# Reading a minibinder interface on ribonuclease P protein component 1

The surface covered by this binder is made mostly of strands, with adjoining loops and a short stretch of helix, and it mixes exposed isoleucines with charged and polar side chains. It belongs to ribonuclease P protein component 1 from a Candidatus Woesearchaeota archaeon. The binder, a helical minibinder of 94 residues, meets it with its second and third helices. Nothing here is measured in a laboratory: all structures and binding effects are computed.

Target sequence: MVKKIVFPHELIGEKIEIIRSKNNSNVGIKGKVIDETKMTLKIKWGEKVKTLLKNNITFKIVRNEQIIIGQEIMKRPEERIKGK

Starting binder sequence: SHFILLVINIFMSMMRRIEKIIRRFRKAPLKDKERILRELIRLFNKVARFLDRVAELVKHGSKEEKRVERELKNSSKVVTKEIIKLIDELAKLQ

Modelled complex:
């Protein structure tokens, strides 16, 4: 009945915090998502920009505390928002 | 009010389910912990979305409605911290 959809909304514009990463130096980074592809997120904080592989991270949506396992959103944004 | 009682009842029902899943995670063998943790995260994300709906519904509501919404959000932050601890614990076991 209730559909399990992993964040069916636009990630661009959301502030996120990296909770877990294969590269530990990324843990704790809080940045704004400025681009998304099937396999990556690009985040900006201050003057810094970094492209992260979704498969490598778990992150939190700062606005509402939602926890996203990046492996579960390995779709293009338009496909994920449609629920495909 | 009816609205406040309904919101609290729905939230508490989800919290009781979360507590049960956390207990299952702690008792489960290592081979099952990741599946249970994903189940927990999915249920908690449902709470997050529910509270998003509540926040929108009480945006122009009474002081009491806004206070209850704020208190429920603060409670959900405690659960976020617990889930992060479980994520870390599982990572150390693997």
């Amino acid at each position: 009945m209730v559909k399990k959809i992993v964040f069916p909304h636009e990630l661009i514009g959301e502030k996120i915090e990296i909770i877990r990463s294969k590269n530990n130096s990324n843990v704790g980074i809080k940045g704004k998502v400025i681009d998304e592809t099937k396999m990556t997120l690009k985040i900006k904080w201050g003057e810094k920009v970094k492209t992260l592989l979704k498969n490598n991270i778990t992150f939190k949506i700062v606005r509402n505390e939602q926890i996203i396992i990046g492996q579960e959103i390995m779709k293009r944004p338009e496909e994920r928002i449609k629920g495909k | 009010s009816h609205f406040i009682l309904l919101v609290i009842n729905i939230f508490m029902s989800m919290m009781r389910r979360i507590e049960k899943i956390i207990r299952r995670f702690r008792k489960a063998p290592l081979k099952d912990k990741e599946r249970i943790l994903r189940e927990l995260i999915r249920l908690f994300n449902k709470v997050a979305r529910f509270l998003d709906r509540v926040a929108e519904l009480v945006k122009h509501g009474s002081k009491e409605e806004k206070r209850v919404e704020r208190e429920l959000k603060n409670s959900s932050k405690v659960v976020t911290k617990e889930i992060i601890k479980l994520i870390d614990e599982l990572a150390k076991l693997q």

Each variant is made from the running best and compared with it.

## R38K/N45K

What happens when lysine replaces both Arg38 and Asn45 in the binder's second helix? The variant ranks far lower. Originally, Arg38 rests on target Ile69 and forms a salt bridge with Glu72, while Asn45 lies against Gln66 and hydrogen-bonds to the backbone of Ile67. The variant has no reliable predicted pose, so neither its new contacts nor the responsible substitution can be identified.

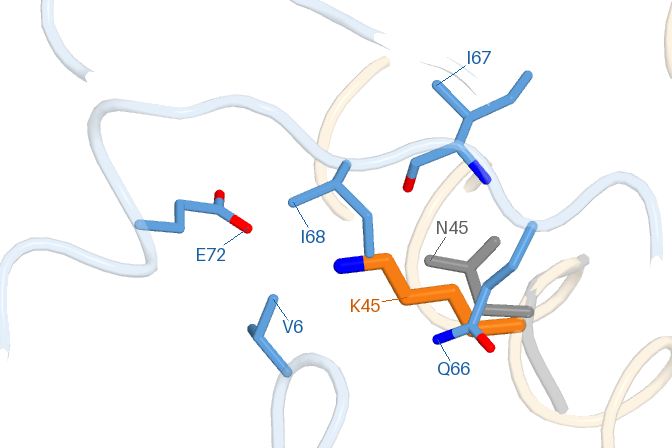
N45K overlaid on the earlier pose near target Gln66 and Ile67, with the old side chain gray, the new one orange and target residues blue. The close-ups each come from a single predicted structure, whose polar contacts are dashed; the text counts only contacts that most of the models share.

## T80S

How does the binder respond to losing a methyl group at position 80, in its third helix? It is predicted to bind much more tightly, and T80S enters the running best. Serine keeps threonine's hydrogen bond and packing with target Glu65 but no longer touches Ile67. The methyl may have crowded the interface, though the contacts alone do not explain so large a gain.

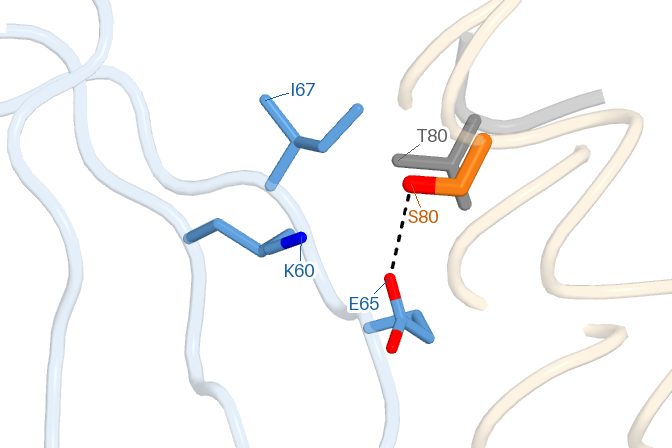
T80S beside target Lys60, Glu65 and Ile67.

## R38M

What does uncharged methionine do in place of binder Arg38? The calculation disfavors it. Methionine still lies against target Ile69 but cannot form the salt bridge to Glu72. Binder Lys73 gains a hydrogen bond to the backbone of target Arg63, yet this does not compensate. Positive charge near Glu72 may be useful.

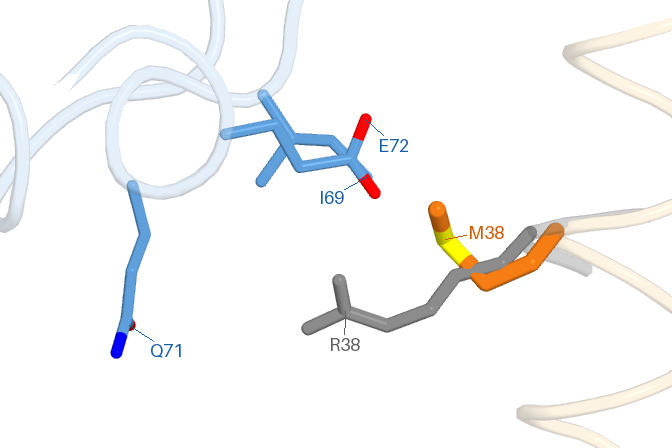
R38M near target Ile69, Gln71 and Glu72.

## K46Q/A48S

How does the second helix fare with glutamine at 46 and serine at 48? This variant is inferior by the score. Position 46 has no lasting target contact in either form. Ser48 trades alanine's packing on target Asn64 for a hydrogen bond to its backbone, and binder Ile87 picks up target Ile19. A new hydrogen bond need not pay, perhaps because polar groups must shed water to form it, although K46Q could also be responsible.

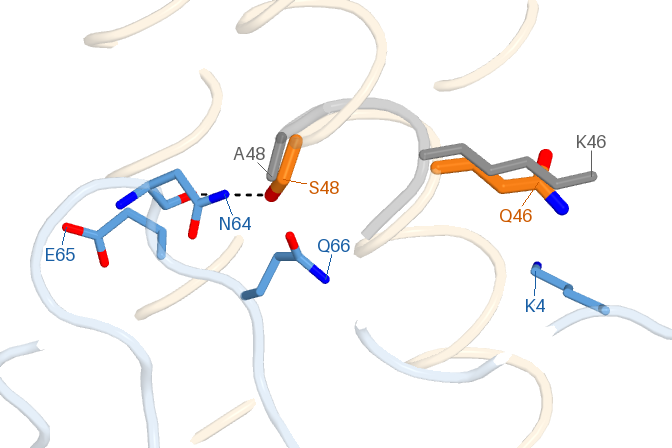
K46Q/A48S with target Lys4, Asn64, Glu65 and Gln66.

## K46E/A48G

What about glutamate and glycine at those same positions? The pair is predicted to weaken binding greatly. Glu46 also stays clear of the target, while Gly48 only grazes target Asn64 and Gln66. Glycine removes a packing methyl and tends to destabilize helices, a plausible cost that cannot be separated from the charge reversal at 46.

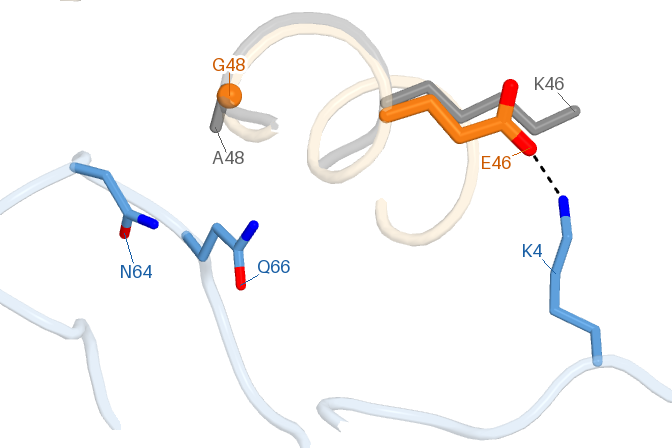
K46E/A48G with target Lys4, Asn64 and Gln66.

## I84P/I87R

What follows when two isoleucines in the third helix become proline and arginine? The design ranks far lower. Binder Ile84 had rested on target Ile19, and Ile87 on Arg20; now the complex cannot be modelled with confidence. Proline disrupts helical hydrogen bonding, and Arg87 would bring positive charge toward Arg20, so either could be at fault.

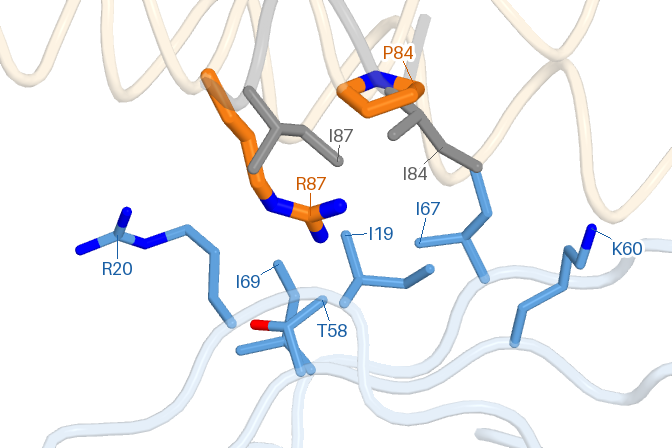
I84P/I87R overlaid on the earlier pose near target Ile19, Arg20 and Ile67.

## N45T/S80N

What is the effect of exchanging small polar residues, with threonine at 45 and asparagine at 80? The calculation strongly disfavors the pair. Binder Asn45 and Ser80 had hydrogen-bonded to the target's Ile67 backbone and to Glu65, respectively, and the variant finds no dependable pose. Both replacements can form hydrogen bonds, so reach and shape may matter more than polarity alone.

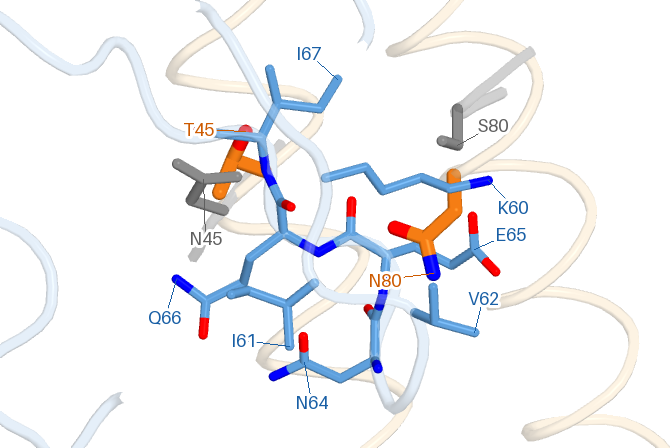
N45T/S80N overlaid on the earlier pose near target Glu65, Gln66 and Ile67.

## F44Y/I87V

How does adding a hydroxyl to binder Phe44 combine with shortening Ile87? The variant is predicted to bind much more weakly. Tyr44 keeps the packing on target Glu65, adds a hydrogen bond to its backbone and reaches Ile67, while Val87 still touches Arg20. Elsewhere, binder Ala48 leaves target Asn64, and binder Arg49 approaches the likewise positive target Lys4. These mixed changes do not clearly account for the drop.

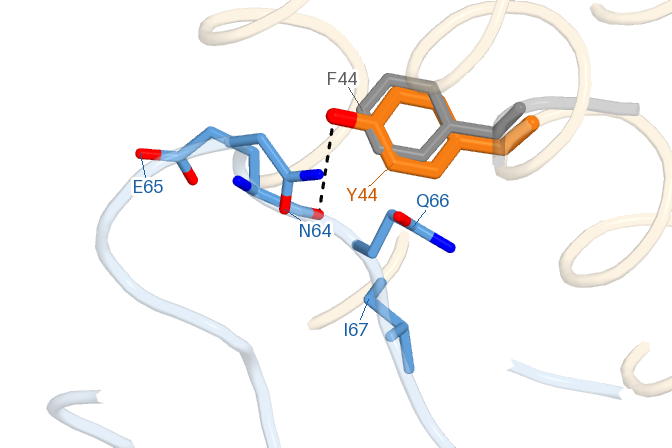
F44Y beside target Asn64, Glu65, Gln66 and Ile67.

## E19Q

What comes of neutralizing Glu19 in the binder's first helix? The ranking is essentially unchanged, and the running best keeps glutamate. Neither side chain makes a sustained contact with the target, which probably explains the indifference.

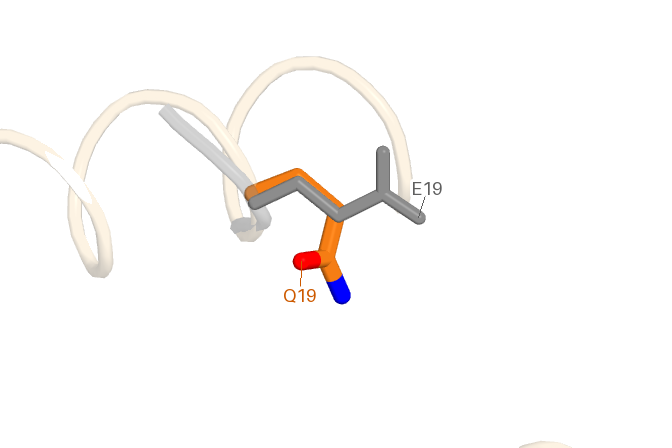
E19Q, with no target residue near enough to be drawn.

## R38Q/N45K

How does glutamine at 38 fare alongside lysine at 45? The result is far inferior by the score. No trustworthy pose emerges to replace Arg38's contacts with target Ile69 and Glu72, or Asn45's with Gln66 and Ile67. N45K is shared with the first variant, which casts suspicion on it, but both variants also alter position 38.

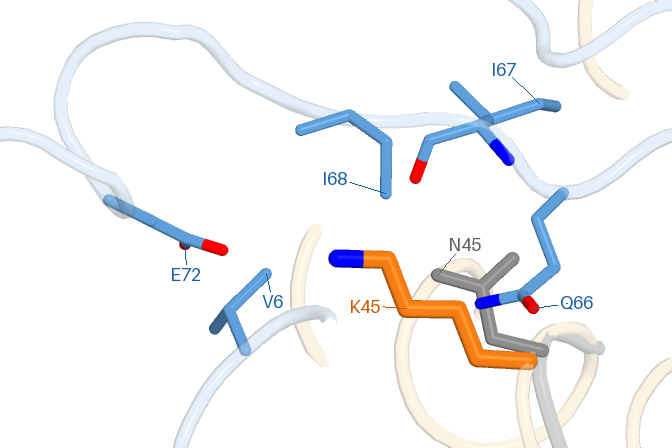
N45K overlaid on the earlier pose near target Gln66, Ile67 and Ile68.

## F44K/N45F

What happens with lysine at binder position 44 and phenylalanine next door at 45? This pair ranks far lower. The pose is again uncertain, so only the chemistry can guide us. The ring that lay on target Glu65 is gone, and a phenylalanine side chain cannot reproduce Asn45's hydrogen bond to the Ile67 backbone.

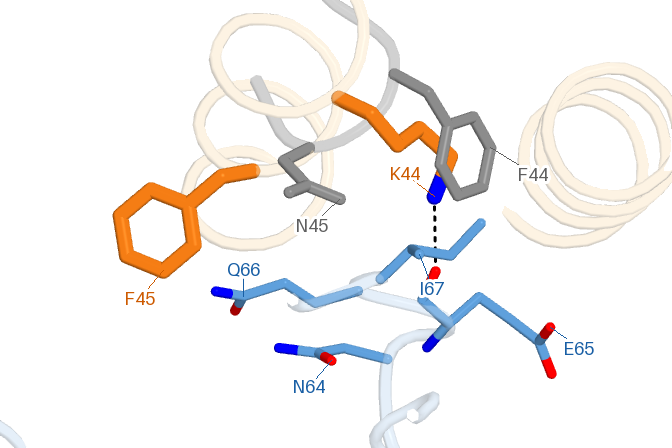
F44K/N45F with target Asn64, Glu65, Gln66 and Ile67.

## D52T

What does threonine do in place of Asp52, farther along the second helix? It is predicted to weaken binding greatly. Aspartate forms a salt bridge with target Arg63 and both hydrogen-bonds to and packs against Asn64, whereas threonine merely brushes Asn64. Binder Ala48 also loses Asn64, and Arg49 nears target Lys4. This lone substitution suggests that the carboxylate anchors the helix to that target loop.

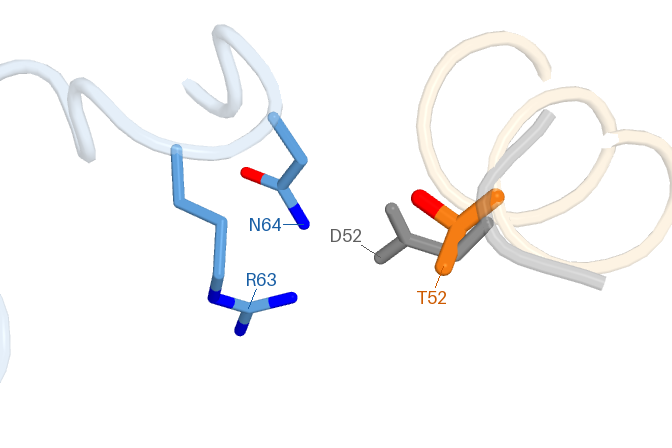
D52T beside target Arg63 and Asn64.

## R38K

How does lysine at binder position 38 perform by itself? It ranks about level, so Arg38 stays. Lysine keeps the packing on target Ile69 but lacks the Glu72 salt bridge, and binder Arg49 approaches target Lys4. Since methionine also lacked the bridge and ranked lower, positive charge may matter more than the bridge itself. The result also points toward N45K as the first variant's problem.

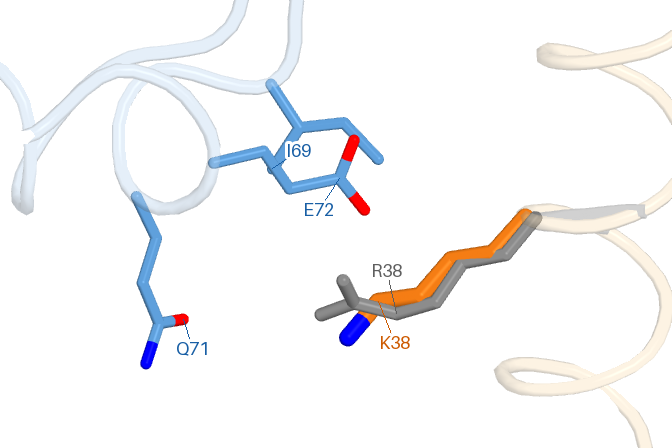
R38K near target Ile69, Gln71 and Glu72.

## K73Y/A91M

What do tyrosine at 73 and methionine at 91 bring to the third helix? They are disfavored by the calculation. Lys73 hardly reached target Arg63, whereas Tyr73 lies on Glu65; Met91, like alanine, rests on Arg20. Binder Glu34 gains a salt bridge and Gln94 a hydrogen bond, both to target Arg20, and Ile87 reaches target Ile19. These added contacts leave the decline unexplained.

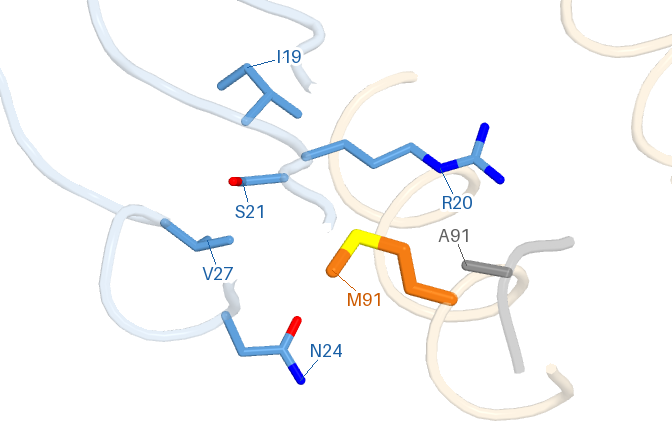
A91M near target Ile19, Arg20 and Val27.

## V47A/D88Q

What results from alanine at 47 in the second helix and glutamine at 88 in the third? The variant is far superior by the score, and both substitutions join the running best. Position 47 makes no stable target contact before or after. Asp88 only skimmed target Ile19 and Arg20, but the longer, neutral Gln88 packs against Ile19 and hydrogen-bonds to its backbone. Binder Glu34 also pairs with target Arg20, and Phe44 reaches target Ile67.

Gln88 is the more visible explanation, but Ala47 could help by changing how the helices pack. Here too binder Ala48 leaves target Asn64 and Arg49 nears target Lys4, so those shifts do not by themselves signal a poorer design.

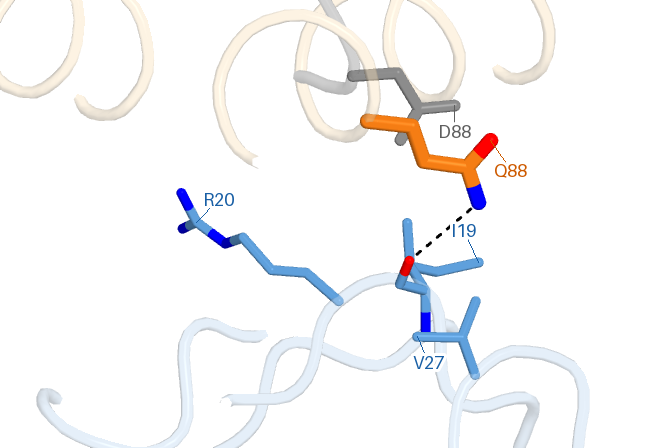
D88Q beside target Ile19, Arg20 and Val27.

## I83L/I87T

How do leucine at 83 and threonine at 87 compare with the binder's isoleucines? The variant is predicted to bind more weakly. Leu83 still touches target Ile67, while Thr87 keeps Ile19 and Arg20 but loses Ile67. Binder Phe44 also loses Ile67, and Gln88 no longer packs on target Ile19. Thinner hydrophobic coverage is a likely cause, though neither substitution is tested alone.

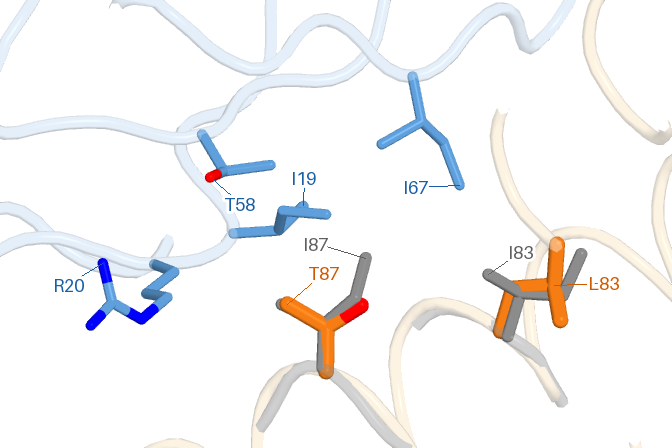
I83L/I87T with target Ile19, Arg20, Thr58 and Ile67.

## What this target wants from a binder

The best design overall carries V47A/T80S/D88Q. It ranks far higher than the start, and its interface is predicted with confidence.

Final binder sequence: SHFILLVINIFMSMMRRIEKIIRRFRKAPLKDKERILRELIRLFNKAARFLDRVAELVKHGSKEEKRVERELKNSSKVVSKEIIKLIQELAKLQ

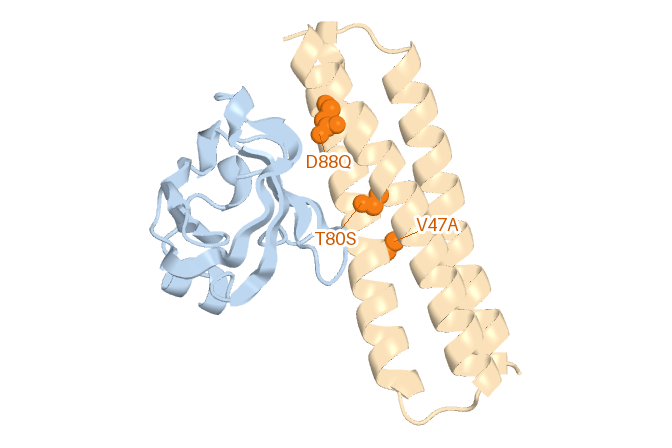
The final complex, with the target pale blue, the binder pale orange and side chains that differ from the start as orange spheres.

The predictions favor hydrophobic cover for target Ile19, Ile67 and Ile69, supplied by binder Ile41, Phe44, Ile83, Ile84 and Ile87. Around it they favor polar side chains of suitable reach: a small hydroxyl at 80 for target Glu65, asparagine at 45 for the Ile67 backbone and glutamine at 88 for the Ile19 backbone. Aspartate at 52 suits target Arg63 and Asn64, and either arginine or lysine at 38 suits the region near Glu72. The evidence is most direct for positions 38, 52 and 80, which were changed singly.

The calculations argue against removing the charge at 38 or 52. More tentatively, since these changes came in pairs, they argue against replacing Asn45, shrinking Ile87 or putting proline or glycine into the contacting helices. Extra contacts alone are a poor guide, as several variants gain them and still rank lower.